User: The target is an Archease domain-containing protein.

Target sequence: MVKYELLEGITADVGIRAFGRTPEELFANAGYALFDLLVENLEDVRPEVEVEVELEAEGWEDLLVGWLRELLYLYEVRREVLCEFEVEEIDERHVSALCRGEELDPERHIPGMEIKAVTYHNLSVVRQDGWRAEVVFDV

Starting binder sequence: MSALAKRMLALLEADPQASEEEKQRIAKLIESAPGGLSIVRHKIRPPNGKRPGKIIRITYYSLGFYAADGEYRYVVVNESEKEEDQ

Folding the sequences together gives this model.
Amino acid sequence: MVKYELLEGITADVGIRAFGRTPEELFANAGYALFDLLVENLEDVRPEVEVEVELEAEGWEDLLVGWLRELLYLYEVRREVLCEFEVEEIDERHVSALCRGEELDPERHIPGMEIKAVTYHNLSVVRQDGWRAEVVFDV
Amino acid sequence: MSALAKRMLALLEADPQASEEEKQRIAKLIESAPGGLSIVRHKIRPPNGKRPGKIIRITYYSLGFYAADGEYRYVVVNESEKEEDQ
């Protein structure tokens, strides 16, 4: 199963479609997709720092936006480059996860796309024989 | 007002760093938000082996909401750092 793919037909911004057999896997793969866009060589990121994230929201779409927003904050403000995403508990109001990565190192990490925001444009989280989400980022 | 919004306002009020004026401004934004309310709690752990027997814990809350201009916004409150023994 592919973790995510890029959405086509989006002018000026970038979108993803993430997949999972469970909502845990969906959120993990969405987090992976975000960092795969942010860093060109994500495979070189070392899982040395652990970060716990606990999020509350109302509904799957708000939960996903909050999740990706927090991960983007960790990259932009805390300078954490995350490469592993382990979602421990999740439902439509809450997610608890353990993420791993390392502090951004300009000598080893090659920056990718500059993402300004996680948007609500055409945002969807669908459960139909598995899980799928679509998200557009403002770049 | 939702239970989530009430919890967001309580966390905001407890923030020791924000002025009362700023708390009032943000509270009005949360109360009038059309949706997208969220609370994120975050803990960071140091790399293994960097300081054996020590854990650095950074805790903060991110209060998120959908603003009237259509943009998703958030504010970080109650940030603290604590060194813990393993």

Reply: All structures and mutation effects here are inferred from computational predictions, not measured.

User: Is binding to the target enhanced by the binder's Pro46→Lys mutation?

Reply: Yes, it is predicted to be greatly enhanced. Pro46, in the binder's first strand, only grazes target Glu48, whereas lysine lies against target Val49 and forms a salt bridge with Glu80. The new charge pair may help, as may removing a proline from a strand, although neighbouring binder residues lose some contacts. This variant becomes the template.

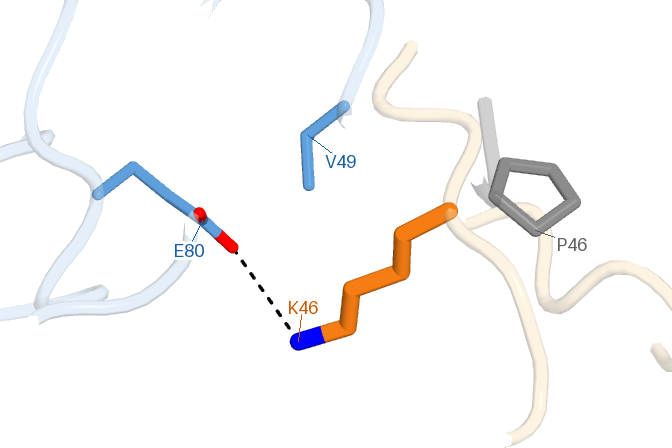
Pro46→Lys with target Val49 and Glu80, showing the old side chain in gray, the new in orange and target residues in blue. Only one of the repeated predictions is pictured each time, with dashes for its possible hydrogen bonds; a bond that most other predictions lack is treated as absent in the text.

User: In short, what is the expected effect of Val40→Arg + Tyr60→Glu + Tyr72→Gln?

Reply: Essentially no effect on binding is expected. Binder Arg40 adds a salt bridge to target Glu70, while Glu60 trades a hydrogen bond to that residue for a salt bridge with target Arg78. Binder Gln72 hydrogen-bonds to target Arg69 but gives up Val65 and Tyr120. Gains and losses may cancel, and the template stays.

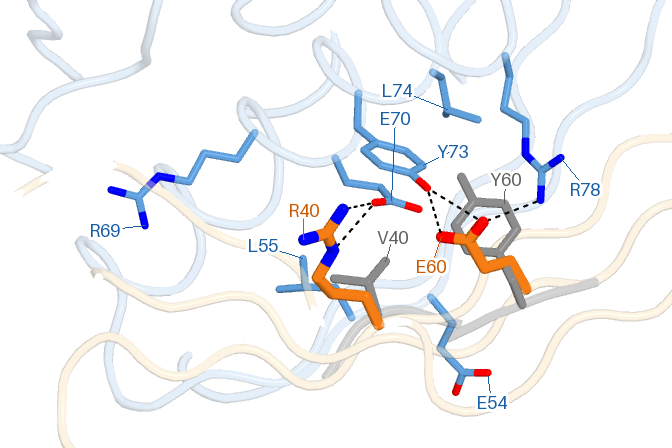
Val40→Arg and Tyr60→Glu with target residues including Glu70, Tyr73 and Arg78.

User: Is the Tyr74→Gln variant a stronger binder than the template?

Reply: No, it is predicted to be equivalent, and it is not kept. This third-strand position switches its hydrogen bond from target Arg69 to Glu70 and still touches Tyr73, while binder Tyr60 loses its own bond to Glu70. The ring at binder position 74 seems dispensable.

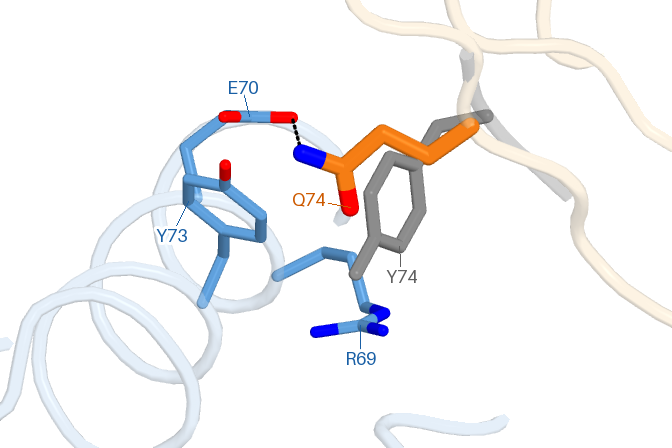
Tyr74→Gln with target Arg69, Glu70 and Tyr73.

User: Explain what Leu4→Arg + Arg41→Val + Tyr74→Gln does to binding.

Reply: It severely impairs predicted binding, and the binder shifts. Its Arg4 pairs with target Glu58 and Asp62, but position 41 loses its salt bridge to target Glu54, and its backbone bonds to Glu56 instead, replacing binder Ile39. Since Tyr74→Gln is neutral alone, the other mutations are the likelier causes.

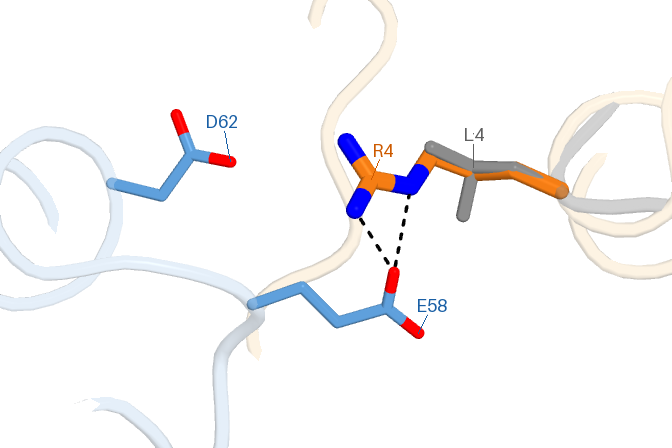
Leu4→Arg with target Glu58 and Asp62, the old binder laid onto the new pose.

User: Is Ile39→Phe + Ser62→Gln + Tyr72→Phe harmful or helpful to the complex?

Reply: Harmful, by prediction. Binder Phe39 keeps the backbone bond to target Glu56, but Gln62 exchanges a hydrogen bond with target Glu70 for contact with Tyr73. Binder Phe72 loses target Val65 and Tyr120, and binder Gly36 releases target Asp62. No single mutation can be blamed.

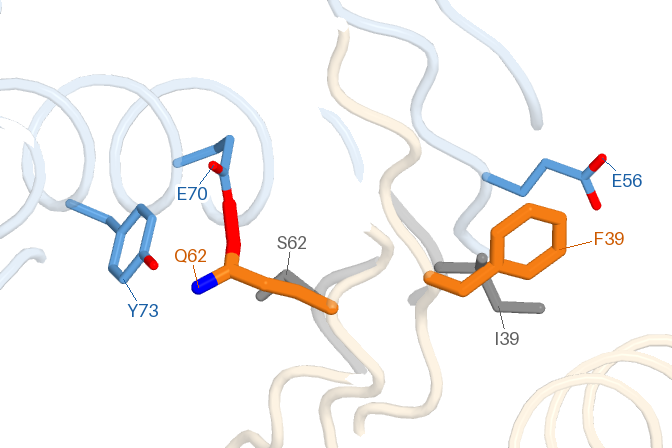
Ile39→Phe and Ser62→Gln with target Glu56, Glu70 and Tyr73.

User: After Leu4→Tyr + Pro47→Arg + Ser62→Met, how well does this binder bind?

Reply: Probably far less well than before. In the template, the binder's helical Leu4 rests on target Ala57 and Glu58, its Ser62 bonds to target Glu70, and its Pro47 makes little contact. The variant cannot be placed reliably on the target, so there are no new contacts to explain the drop.

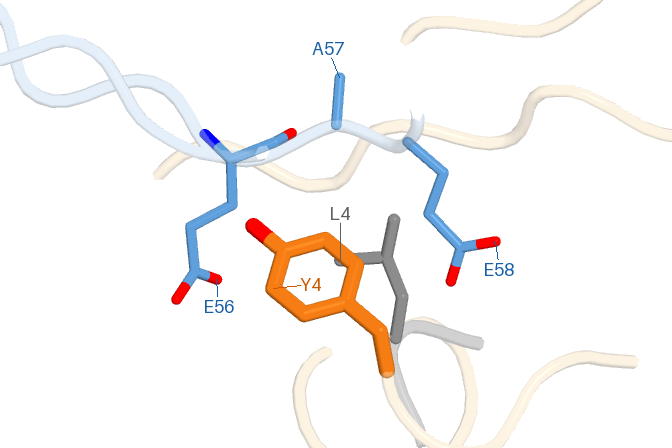
Leu4→Tyr with target Glu56, Ala57 and Glu58, the variant laid onto the earlier design's pose.

User: Is binding enhanced by the Lys43→Arg + Arg45→Lys + Ile58→Met variant?

Reply: No, it is predicted to be sharply diminished. Binder positions 43 and 45 keep their backbone bonds to target Glu52 and Glu50, and position 58 stays peripheral. Elsewhere, binder Arg41 loses its salt bridge to target Glu54, and binder Ile44 leaves target Arg78. These changes hardly explain so large a loss from conservative mutations.

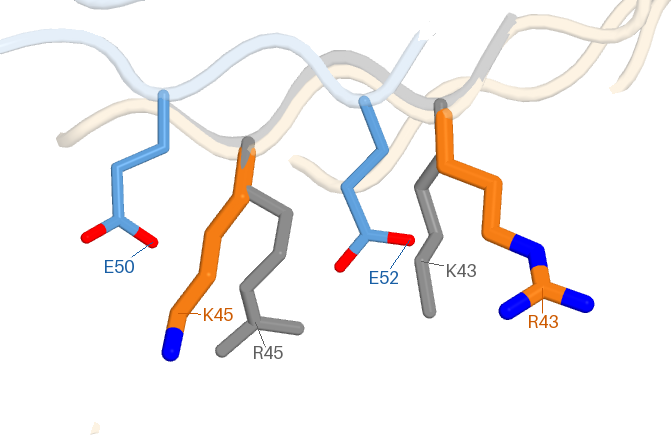
Lys43→Arg and Arg45→Lys with target Glu50 and Glu52.

User: Briefly, what effect is expected from Leu37→Tyr + Glu79→Arg?

Reply: It is expected to diminish binding. Both mutations lie in binder loops, and position 37 only skims the target with either side chain. Binder Glu79 forms a salt bridge with target Arg78, so arginine there brings two positive charges together. Repulsion is a plausible cause, though it is not isolated.

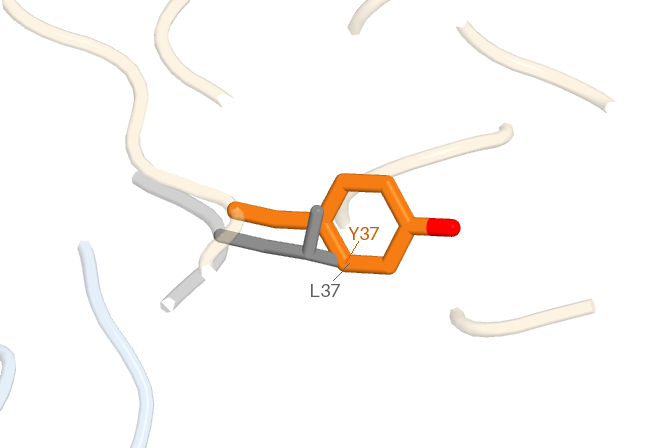
Leu37→Tyr, with no target residue close enough to be drawn.

User: Does Arg41→Ala + His42→Lys + Val76→Tyr make a stronger binder than the template?

Reply: No, a much weaker one is predicted, in a different pose. The backbone at binder position 41 moves from target Glu54 to Glu52, and its salt bridge disappears. Binder position 42 abandons target Val53, Glu70 and Leu74 for Val49, Val51 and Glu80, while binder Tyr76 reaches target Arg78. The first strand appears to slip out of register.

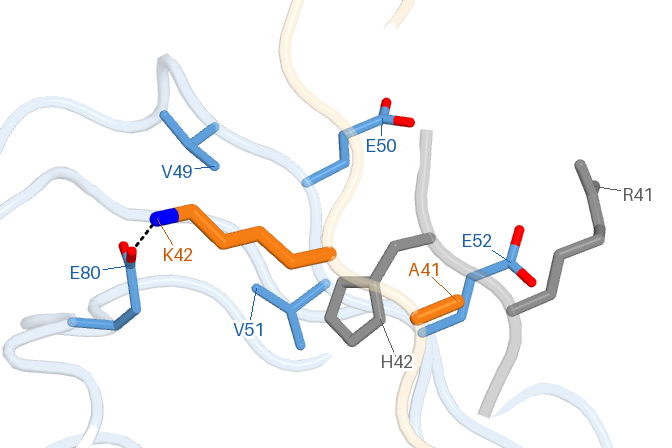
His42→Lys and Arg41→Ala with target Val49 through Glu52 and Glu80, the old binder laid onto the new pose.

User: Explain what Ser2→Lys + Ile39→Asn does to binding.

Reply: It greatly impairs modelled binding, leaving no trustworthy arrangement of the complex. In the template, binder Ser2 scarcely reaches target Glu58, while binder Ile39 pairs its backbone with target Glu56. Asparagine favors strands less than isoleucine does and might loosen that pairing, but the two mutations are not separated.

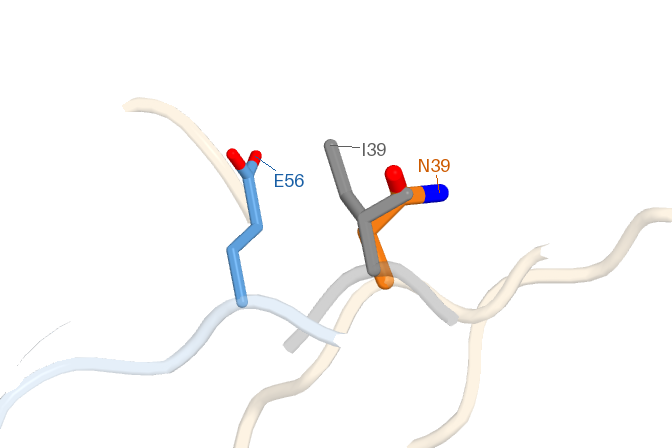
Ile39→Asn with target Glu56.

User: Is Leu4→Thr + Ile44→Arg + Tyr72→His harmful or helpful?

Reply: It is predicted to be very harmful. Binder Ile44 nestles against target Val51, Leu74 and Arg78, whereas arginine leaves the last two and pairs with Glu80. Binder Thr4 replaces packing with a hydrogen bond to target Glu58, and binder His72 retains only target Arg69. The new polar contacts may not repay the lost nonpolar packing.

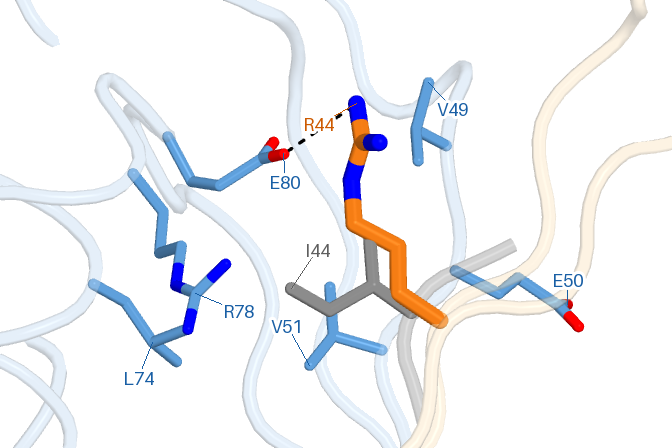
Ile44→Arg with target residues including Val51, Leu74, Arg78 and Glu80.

User: How well does the binder bind after Arg45→Ile + Pro47→Lys?

Reply: Probably less well than before. Binder Ile45 preserves the backbone bond to target Glu50, and Lys47 finds no stable partner where proline brushes target Glu48. The contacts do not explain the decline.

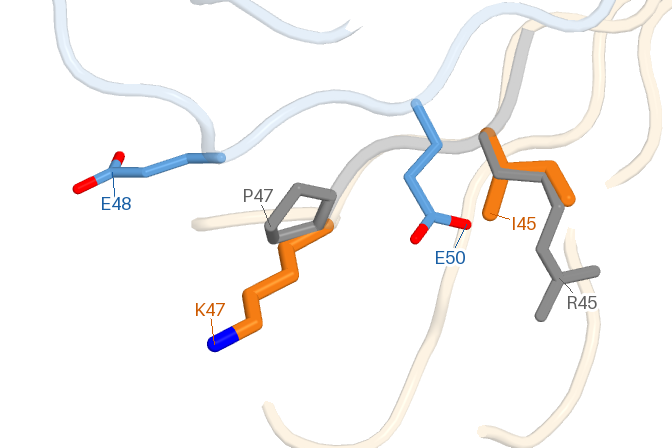
Arg45→Ile and Pro47→Lys with target Glu48 and Glu50.

User: Is binding enhanced by Leu4→Ile + Tyr74→Phe?

Reply: No, predicted binding is essentially unaltered. Binder Ile4 still covers target Ala57 and Glu58 and adds Glu56. Binder Phe74 stays against target Arg69 and Tyr73 without the hydrogen bond to Arg69, suggesting that the hydroxyl matters little. The template still carries only Pro46→Lys.

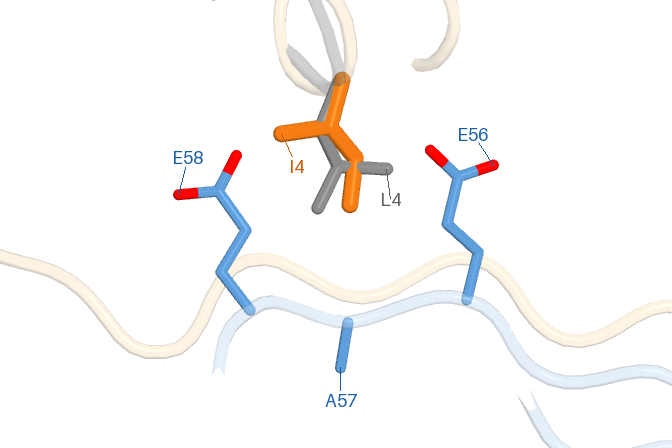
Leu4→Ile with target Glu56, Ala57 and Glu58.

User: What is the expected effect of Tyr60→Glu + Ser62→Lys + Tyr66→Leu?

Reply: It is expected to enhance binding. On the binder's second strand, positions 60 and 62 exchange their hydrogen bonds to target Glu70 for salt bridges, Glu60 with target Arg78 and Lys62 with target Glu70. Both touch target Tyr73, and binder Leu66 keeps the contact with target Tyr120. Matching the charges along the target helix may help, but no mutation earns the credit alone. All three enter the template.

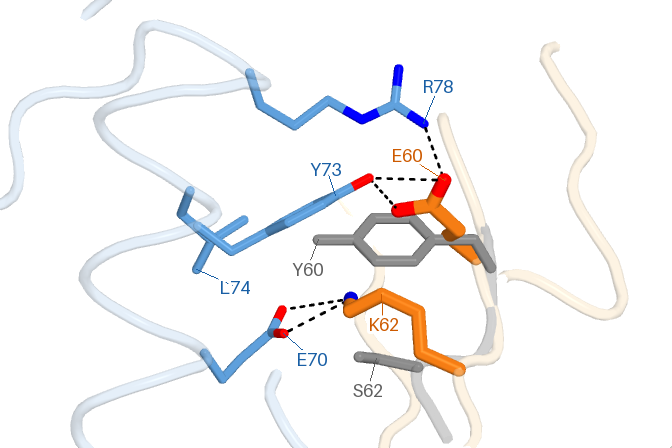
Tyr60→Glu and Ser62→Lys with target Glu70, Tyr73, Leu74 and Arg78.

User: Is the His42→Val + Glu60→Tyr variant stronger than this template?

Reply: Yes, it is predicted to be stronger. Binder Val42 leans on target Glu70, giving up histidine's hydrogen bond there and its contacts with Tyr73 and Leu74. The restored binder Tyr60 loses the salt bridge but hydrogen-bonds to target Glu70 and spans Glu70, Tyr73 and Arg78. Binder Arg45 also gains a salt bridge with target Glu50. Valine's preference for strands and tyrosine's broad ring may work well together. Both mutations are carried forward.

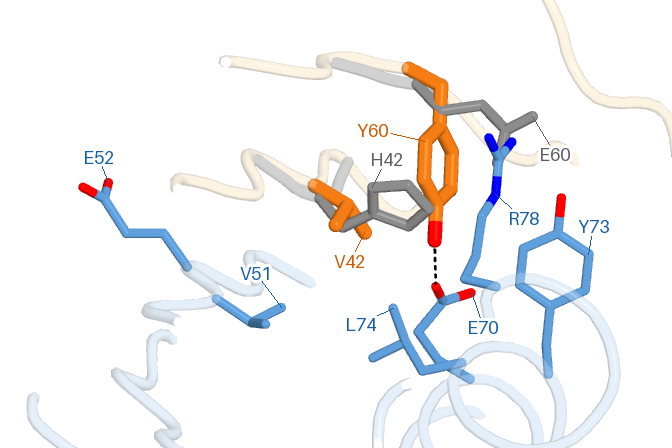
His42→Val and Glu60→Tyr with target residues including Glu70, Tyr73, Leu74 and Arg78.

User: Explain what Arg7→Lys + Ile39→Val + Arg41→Lys does to binding.

Reply: It leaves predicted binding about unchanged, and the template stays. Binder Lys7 maintains the salt bridge to target Glu56, and binder positions 39 and 41 keep their backbone bonds. The salt bridge from position 41 to target Glu54 disappears, suggesting that it can be spared while the strands remain paired.

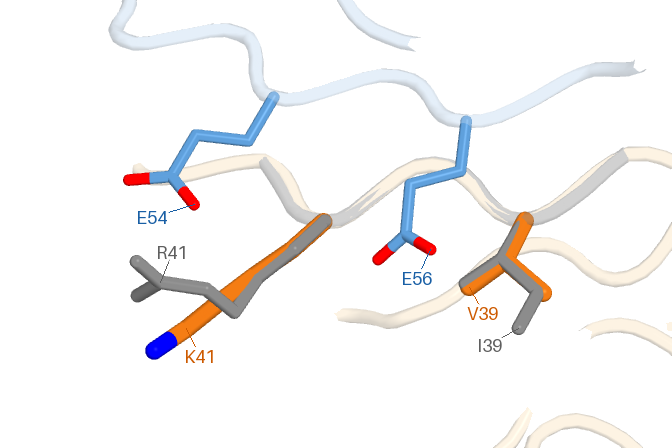
Arg41→Lys and Ile39→Val with target Glu54 and Glu56.

User: Is Ser38→Tyr + Ile39→Val + Tyr72→Phe harmful or helpful to the complex?

Reply: Neither; it is computed to be roughly neutral and is not adopted. Binder Tyr38 reaches target Leu55 and Gly66, where serine makes little contact. Binder Val39 and Phe72 preserve the contacts with target Glu56 and Arg69, respectively, while binder Leu66 loses target Tyr120. The added packing brings no evident net gain.

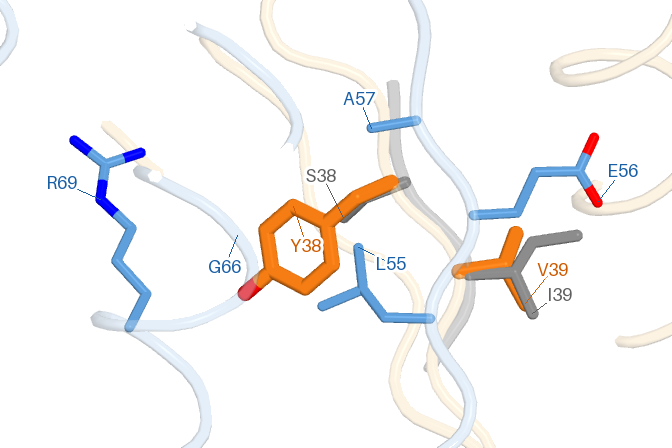
Ser38→Tyr and Ile39→Val with target residues including Leu55, Glu56 and Gly66.

User: After Ile39→Val + Lys43→Arg + Lys62→Ser, how well does the binder bind?

Reply: Probably about as well as before, so the template stands. Binder Val39 and Arg43 retain the interactions with target Glu56 and Glu52. Binder Ser62 offers target Glu70 a hydrogen bond in place of a salt bridge, while binder Tyr72 regains target Val65 and Tyr120. The binder's Lys62 therefore seems inessential in this setting.

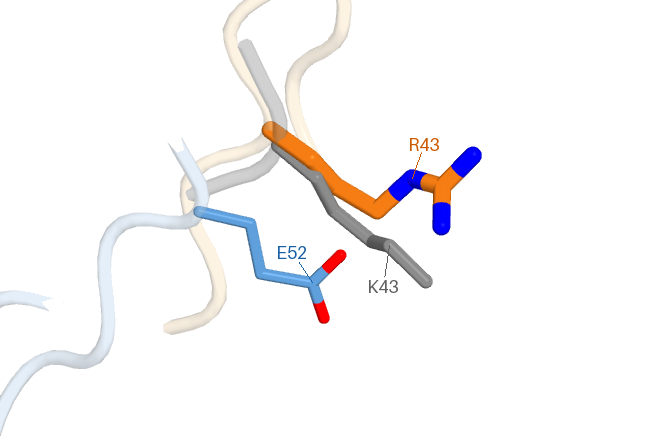
Lys43→Arg with target Glu52.

User: Which design is best overall?

Reply: The template carrying His42→Val + Pro46→Lys + Ser62→Lys + Tyr66→Leu, with position 60 back at tyrosine. It is predicted to bind far better than the starting binder, with a confidently modelled interface.

Its sequence: MSALAKRMLALLEADPQASEEEKQRIAKLIESAPGGLSIVRVKIRKPNGKRPGKIIRITYYKLGFLAADGEYRYVVVNESEKEEDQ

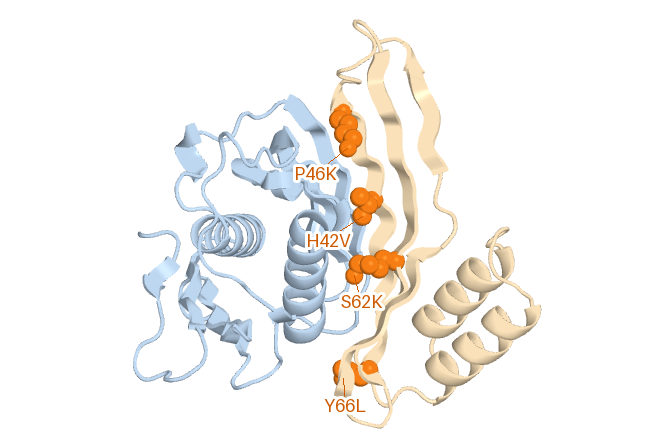
The whole final complex, with the target in pale blue, the binder in pale orange and side chains that differ from the start as orange spheres.

User: What does this target want from a binder?

Reply: The predictions favor a strand whose positions 39, 41, 43 and 45 pair backbone to backbone with target Glu56, Glu54, Glu52 and Glu50. Isoleucine or valine suits the first position, and positive side chains suit the other three. Binder Lys46, beside target Val49 and Glu80, gives the only gain traceable to one mutation.

Around the target helix, they favor nonpolar binder residues at 42 and 44, tyrosine at 60 alongside Val42, lysine or serine at 62 facing target Glu70, and an acid at 79 facing target Arg78. On the binder's own helix, leucine or isoleucine fits position 4, and a positive residue at 7 meets target Glu56. Binder position 74 is tolerant.

They disfavor variants that shift the strand pairing, put asparagine at binder position 39, charge position 44 or set a positive residue against target Arg78. These warnings come from combined mutations, and several such variants gain salt bridges yet fare far worse, so an added charge pair alone is a poor guide to predicted binding.